The target is a YCII-related domain-containing protein from Alphaproteobacteria.

Target sequence: MLFSVLIYASEDFIDALSPEEHSALLKKHGAFHEHTKANRNFAAATKLMSTGTSVTVSKDSEDFVVTDGPFAETKEQFMGFYLLDCATLEEAIEAVKILPLDHGRIEIRPVEFFEGADFKNAERMVINAS

Starting minibinder: REELFEAMEEVYEVAFGIFNEAIAEIKEALASADSPEEARRARRALRQLYLGKSDVDSFFFRVILAFLREERQ

All structures and outcomes here are model predictions, not experimental results.

## Candidate 1

Suppose someone swaps Glu9→Tyr, Phe16→Trp and Asn20→Asp into the binder's first helix. Would that be an upgrade for binding?

Result: No, a predicted downgrade. Originally, Glu9 hydrogen-bonds to target Ser23 and forms a salt bridge with target Lys27, Phe16 rests against target Pro19 and His22, and Asn20 hydrogen-bonds to the backbone of target Asp15. The candidate cannot be placed reliably, but removing a charge pair and putting an acid near Asp15 are plausible costs.

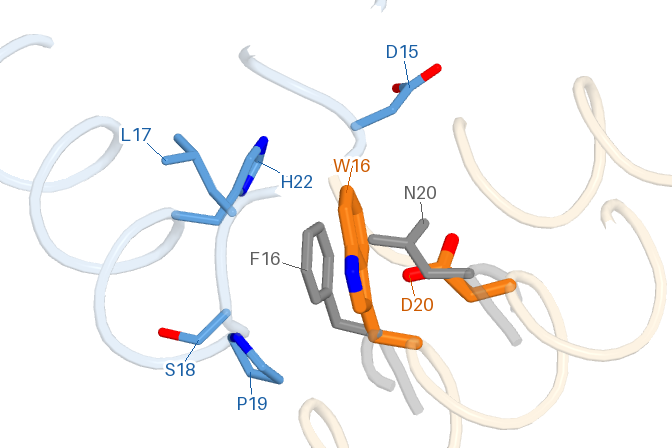
Phe16→Trp and Asn20→Asp near target Asp15, Pro19 and His22, with old side chains gray, new ones orange and target residues blue. Only one of the repeated predictions is pictured each time, with dashes for its possible hydrogen bonds; the text goes by what most predictions agree on, which may be fewer bonds.

## Candidate 2

Is the interaction likely to be reinforced by Glu13→Val in the first helix, with Phe61→Met and Arg72→Tyr in the second?

Result: No, it is predicted to be undermined. Val13 avoids a like-charge encounter with target Glu20. However, Met61 trades the ring's contacts with target His29 and Gly30 for Leu26, and Tyr72 touches target Glu34 without arginine's salt bridge. Those losses may outweigh the relief.

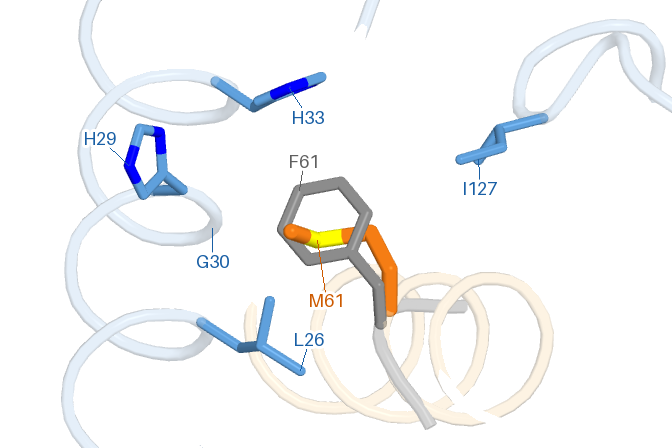
Phe61→Met with target Leu26, His29, Gly30 and Ile127.

## Candidate 3

How do Phe16→His and Phe61→Ser alter the interaction between binder and target?

Result: The predicted interaction is greatly diminished. Phe16 normally covers target Pro19 and His22, while Phe61 covers target His29, Gly30 and Ile127. No dependable bound arrangement emerges, perhaps because smaller, polar replacements strip hydrophobic packing from both helices at once.

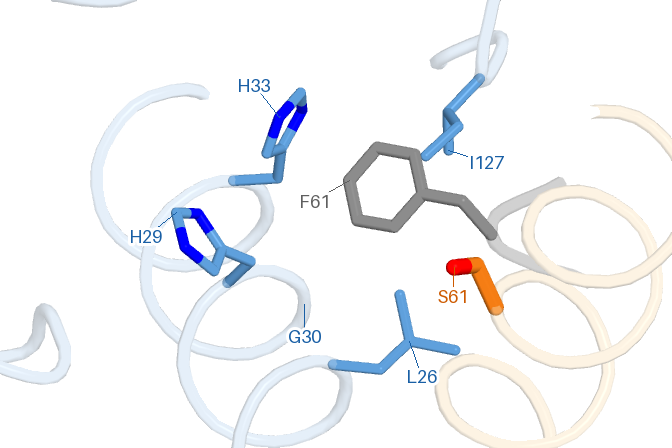
Phe61→Ser with target His29, Gly30 and Ile127.

## Candidate 4

Suppose we introduce Phe16→Tyr, Tyr50→Glu and Ser54→Ala. Would binding get an upgrade?

Result: Yes, a predicted upgrade, and this becomes the parent sequence for the next substitutions. Tyr16 keeps a ring against target Pro19 and His22. On the second helix, Glu50 replaces packing against target Ser50 and Gly52 with a hydrogen bond to Ser50, while Ala54 still meets target Met49. An acid suits a hydroxyl and a methyl suits methionine, which may together offset the lost hydrogen bond from binder Asn20.

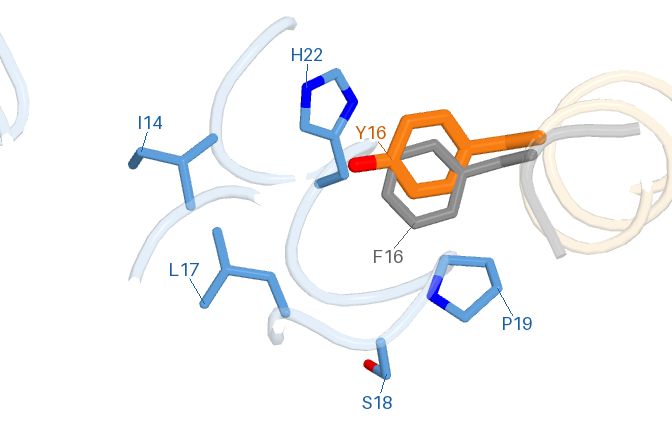
Phe16→Tyr with target Pro19 and His22.

## Candidate 5

Are Tyr12→Gly, Asp57→Asn and Arg69→Glu likely to reinforce the interaction?

Result: No, they are expected to undermine it severely. Gly12 loses tyrosine's hydrogen bond to target His22 and its packing against Ser23 and Leu26, and glycine may also loosen the first helix. Glu69 gives up the salt bridge to target Glu34. Binder position 57 only grazes the target with either residue.

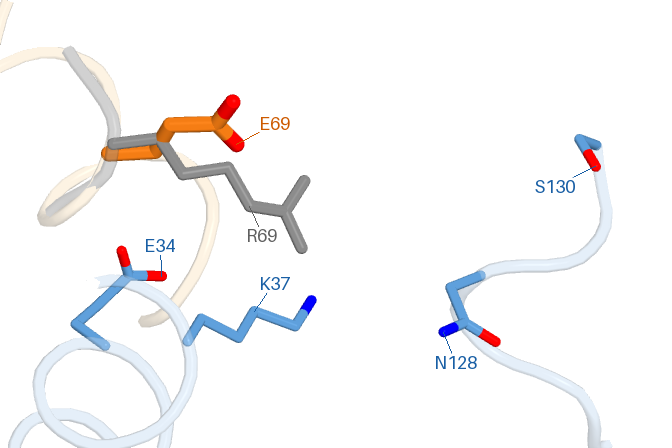
Arg69→Glu with target Glu34 and Lys37.

## Candidate 6

What do Tyr16→Met and Arg72→Glu do to the interaction?

Result: The modelled interaction is diminished. Met16 retains target His22 but lets go of Pro19, and binder Tyr12 loses its hydrogen bond. Near the binder's end, Glu72 turns a salt bridge with target Glu34 into a probably repulsive pairing. A new bridge from binder Asp57 to target Lys47 apparently cannot compensate.

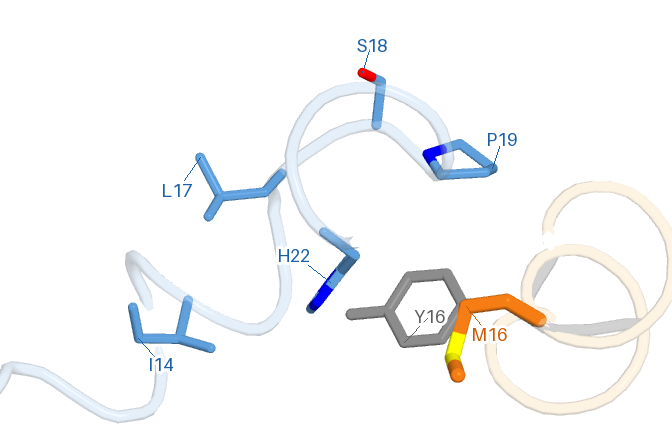
Tyr16→Met with target Pro19 and His22.

## Candidate 7

Suppose the binder takes Tyr16→Phe, Glu50→Arg and Phe60→Thr. Is that an upgrade?

Result: No, a large predicted downgrade, with no trustworthy placement on the target. Phe16 is tolerated in the starting design, so suspicion falls on the other two. Arg50 reverses the charge of the group bonded to target Ser50. Phe60 only brushes target Ser23 and Leu26, so direct contacts say little about the cost of replacing it.

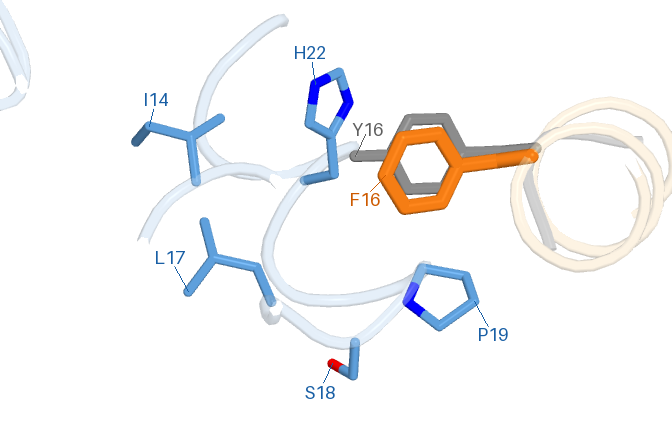
Tyr16→Phe with target Pro19 and His22.

## Candidate 8

Is the interaction likely to be reinforced by Ile64→Leu, Leu65→Phe and Arg69→Lys in the second helix?

Result: No, it is badly undermined in the prediction. Leu64 shifts from target Leu26 toward Gly30, Phe65 leaves target Gly30 for Ile127, and Lys69 loses the bridge to target Glu34. Binder Phe61 also slips off target Gly30 and His33. These substitutions look conservative, which suggests that shape matters here as well as chemical class.

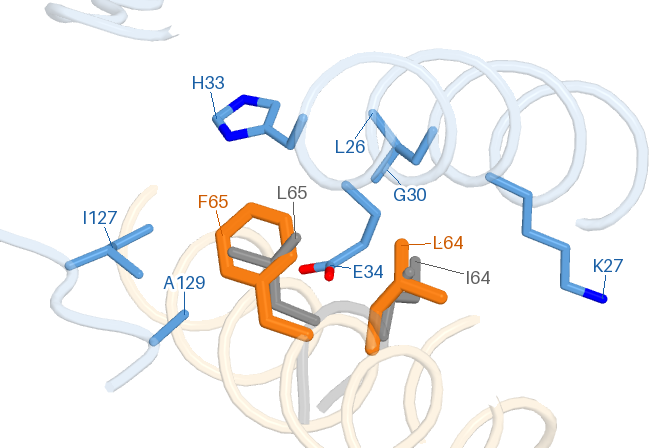
Leu65→Phe and Ile64→Leu with target Leu26, Gly30, His33 and Ile127.

## Candidate 9

How do Ser58→Ala and Phe61→His change the interaction?

Result: The computed interaction is diminished. Ala58 gives up only a glancing contact with target Ile127. His61 barely reaches that residue, whereas phenylalanine spans it along with target His29, Gly30 and His33. A smaller, more polar ring seems a poor stand-in on this patch.

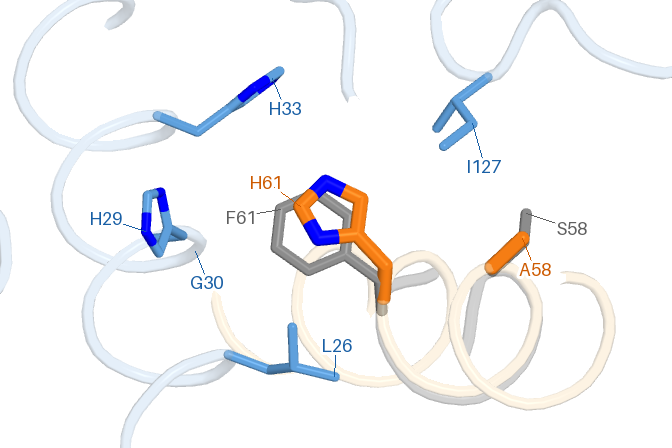
Phe61→His and Ser58→Ala with target His29, Gly30, His33 and Ile127.

## Candidate 10

Suppose someone swaps in Ala54→Leu and Phe60→Val. Would that improve binding?

Result: No, a steep predicted downgrade. Ala54 sits against target Met49, where leucine may be too bulky. Phe60 has little target contact, but replacing it with a branched residue less suited to helices could disturb the binder itself. Without a reliable model of this complex, both explanations are tentative.

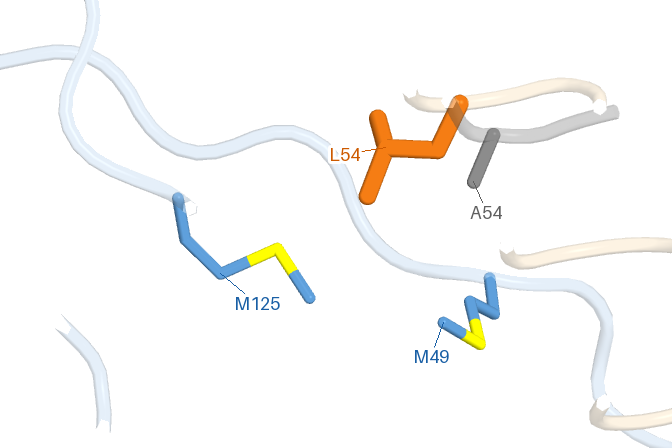
Ala54→Leu with target Met49 and Met125.

## Candidate 11

Are Glu13→Asp, Arg43→Ile and Arg72→Val likely to strengthen the interaction?

Result: No, they are predicted to weaken it sharply. Asp13 keeps a negative charge beside target Glu20 while packing less extensively. Ile43 and Val72 remove salt bridges to target Asp68 and Glu34, respectively, which probably loosens both ends of the second helix.

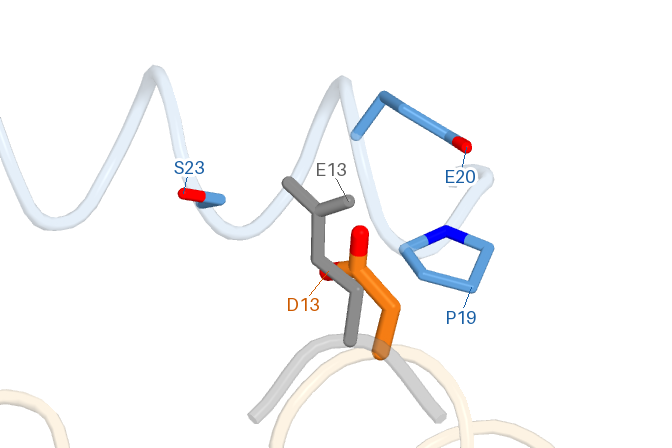
Glu13→Asp with target Pro19, Glu20 and Ser23.

## Candidate 12

How do Glu13→Leu, Ile18→Glu and Leu30→Lys, all in the first helix, alter the interaction?

Result: The predicted interaction is enhanced, and all three enter the parent sequence. Leu13 still lies against target Pro19 and Glu20, but without glutamate's like charge. Binder positions 18 and 30 have no consistent target contact before or after. Relief of repulsion is therefore an appealing explanation, though Leu13 is not tested alone.

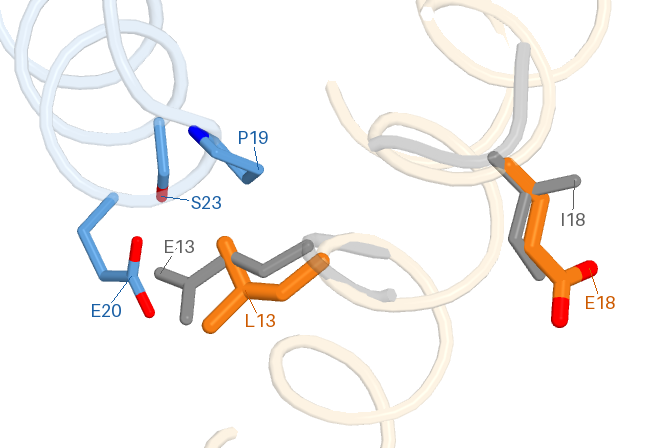
Glu13→Leu and Ile18→Glu with target Pro19, Glu20 and Ser23.

## Candidate 13

Suppose we make Phe5→Val, Arg62→Val and Arg72→Tyr. Would that be an upgrade?

Result: No, a computed downgrade. Val5 no longer reaches target Lys27. Val62 still touches target Ile127 but cannot reproduce arginine's hydrogen bonds to the backbone of target Arg124 and Val126. Tyr72 leans on target Glu34 and Ala38 without a salt bridge. Packing alone seems not to replace these polar links.

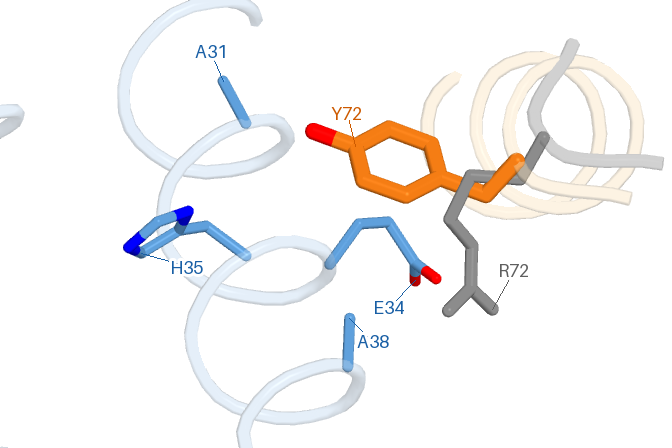
Arg72→Tyr with target Glu34 and Ala38.

## Candidate 14

Is the interaction likely to be reinforced by Gly17→Met and Arg69→Lys?

Result: No, it is predicted to stay about as it is, and the parent sequence is kept. Met17, like glycine, only skims target Pro19. Lys69 loses the salt bridge to target Glu34, but also the close approach to positively charged target Lys37, so the effects may cancel.

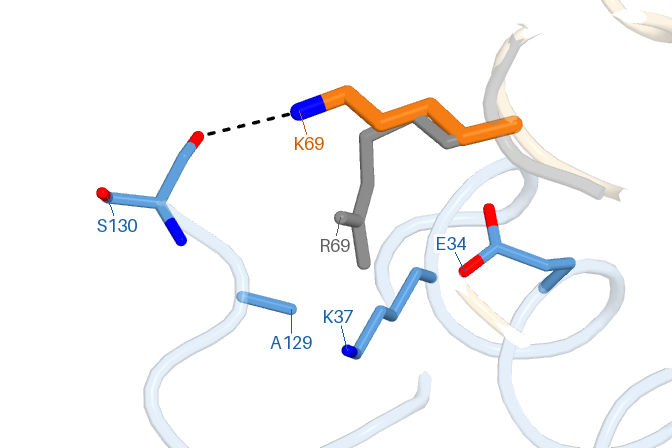
Arg69→Lys with target Glu34 and Lys37.

## Candidate 15

What effect do Asn20→Met and Arg47→Ile have on the interaction?

Result: The modelled interaction is enhanced, and both join the parent sequence. Met20 settles against target Asp15, which asparagine hardly reaches. On the second helix, Ile47 exchanges a salt bridge with target Asp68 for packing against Thr53. Binder Lys27 gains a bridge to target Glu11 and binder Lys30 meets target Gly52, although some packing elsewhere is lost. A better overall fit may repay the missing charge pair.

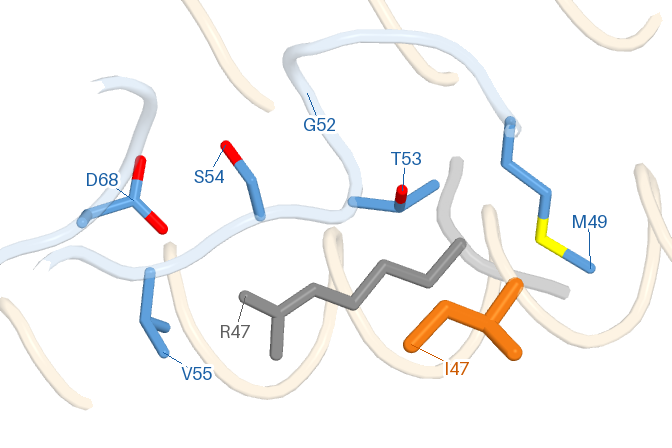
Arg47→Ile with target Thr53 and Asp68.

## Candidate 16

Suppose someone swaps in Leu13→Ile, Leu46→Lys and Phe61→Gln. Is that an upgrade for binding?

Result: No, a major predicted downgrade. Ile13 retains leucine's contacts, and Lys46 keeps target Gly52 and Thr53 while adding a hydrogen bond to Ser50. Gln61, however, loses the ring's hold on target His29, Gly30 and His33, a likely contributor. Binder Lys27 also loses its bridges to target Glu11 and Asp15.

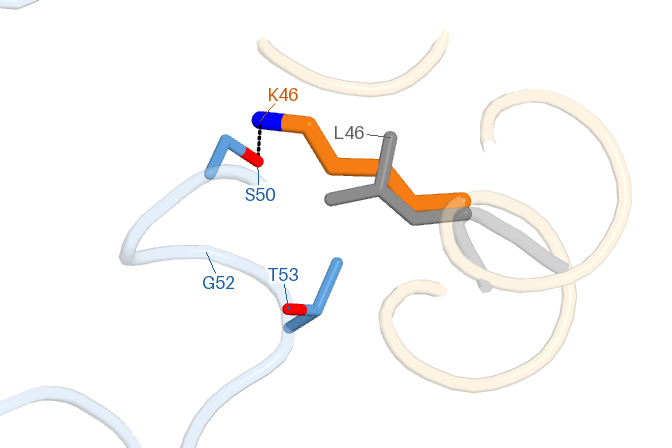
Leu46→Lys with target Ser50, Gly52 and Thr53.

## What the predictions favor

The best design is candidate 15, predicted to bind far better than the start. It carries Glu13→Leu, Phe16→Tyr, Ile18→Glu, Asn20→Met, Leu30→Lys, Arg47→Ile, Tyr50→Glu and Ser54→Ala.

Final sequence: REELFEAMEEVYLVAYGEFMEAIAEIKEAKASADSPEEARRARRALIQLELGKADVDSFFFRVILAFLREERQ

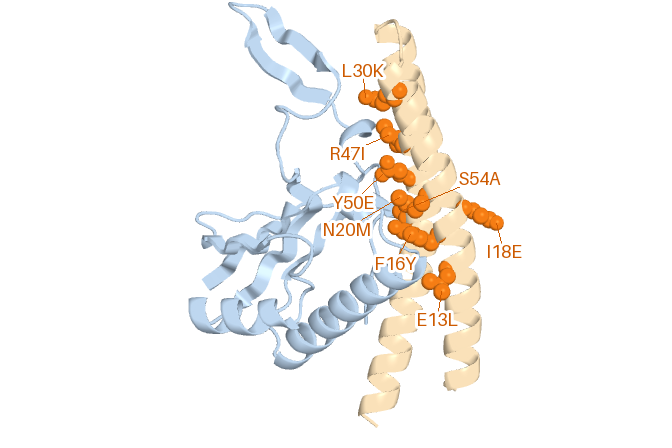
The final complex, with the target pale blue, the binder pale orange and side chains that differ from the start as orange spheres.

Because every candidate combines substitutions, preferences at single positions are inferences. Against the target's helical stretch from Pro19 to Glu34, the predictions favor closely fitted aromatic and hydrophobic side chains: binder Tyr12, tyrosine or phenylalanine at 16, Phe61, Ile64 and Leu65. Every candidate that replaces Phe61 fares worse. At binder position 13, leucine appears in a winning combination, while valine, isoleucine and aspartate appear only in losing ones.

Around target Met49 to Thr53, the favored binder offers hydrophobic Leu46, Ile47 and Leu51, a hydrogen-bond acceptor at 50 and a small residue at 54. Charge pairs complete the interface: binder Glu9 with target Lys27, binder Lys27 with target Glu11 and Asp15, and binder Arg43 with target Asp68. Arginine is also favored at binder position 72, although its bridge to target Glu34 is not seen in the final model. The bridges from binder positions 47 and 69 appear more expendable.

The predictions argue against stripping the binder's rings at 12, 16, 60 or 61, adding bulk at 54, or placing acids beside target Glu20 and Glu34.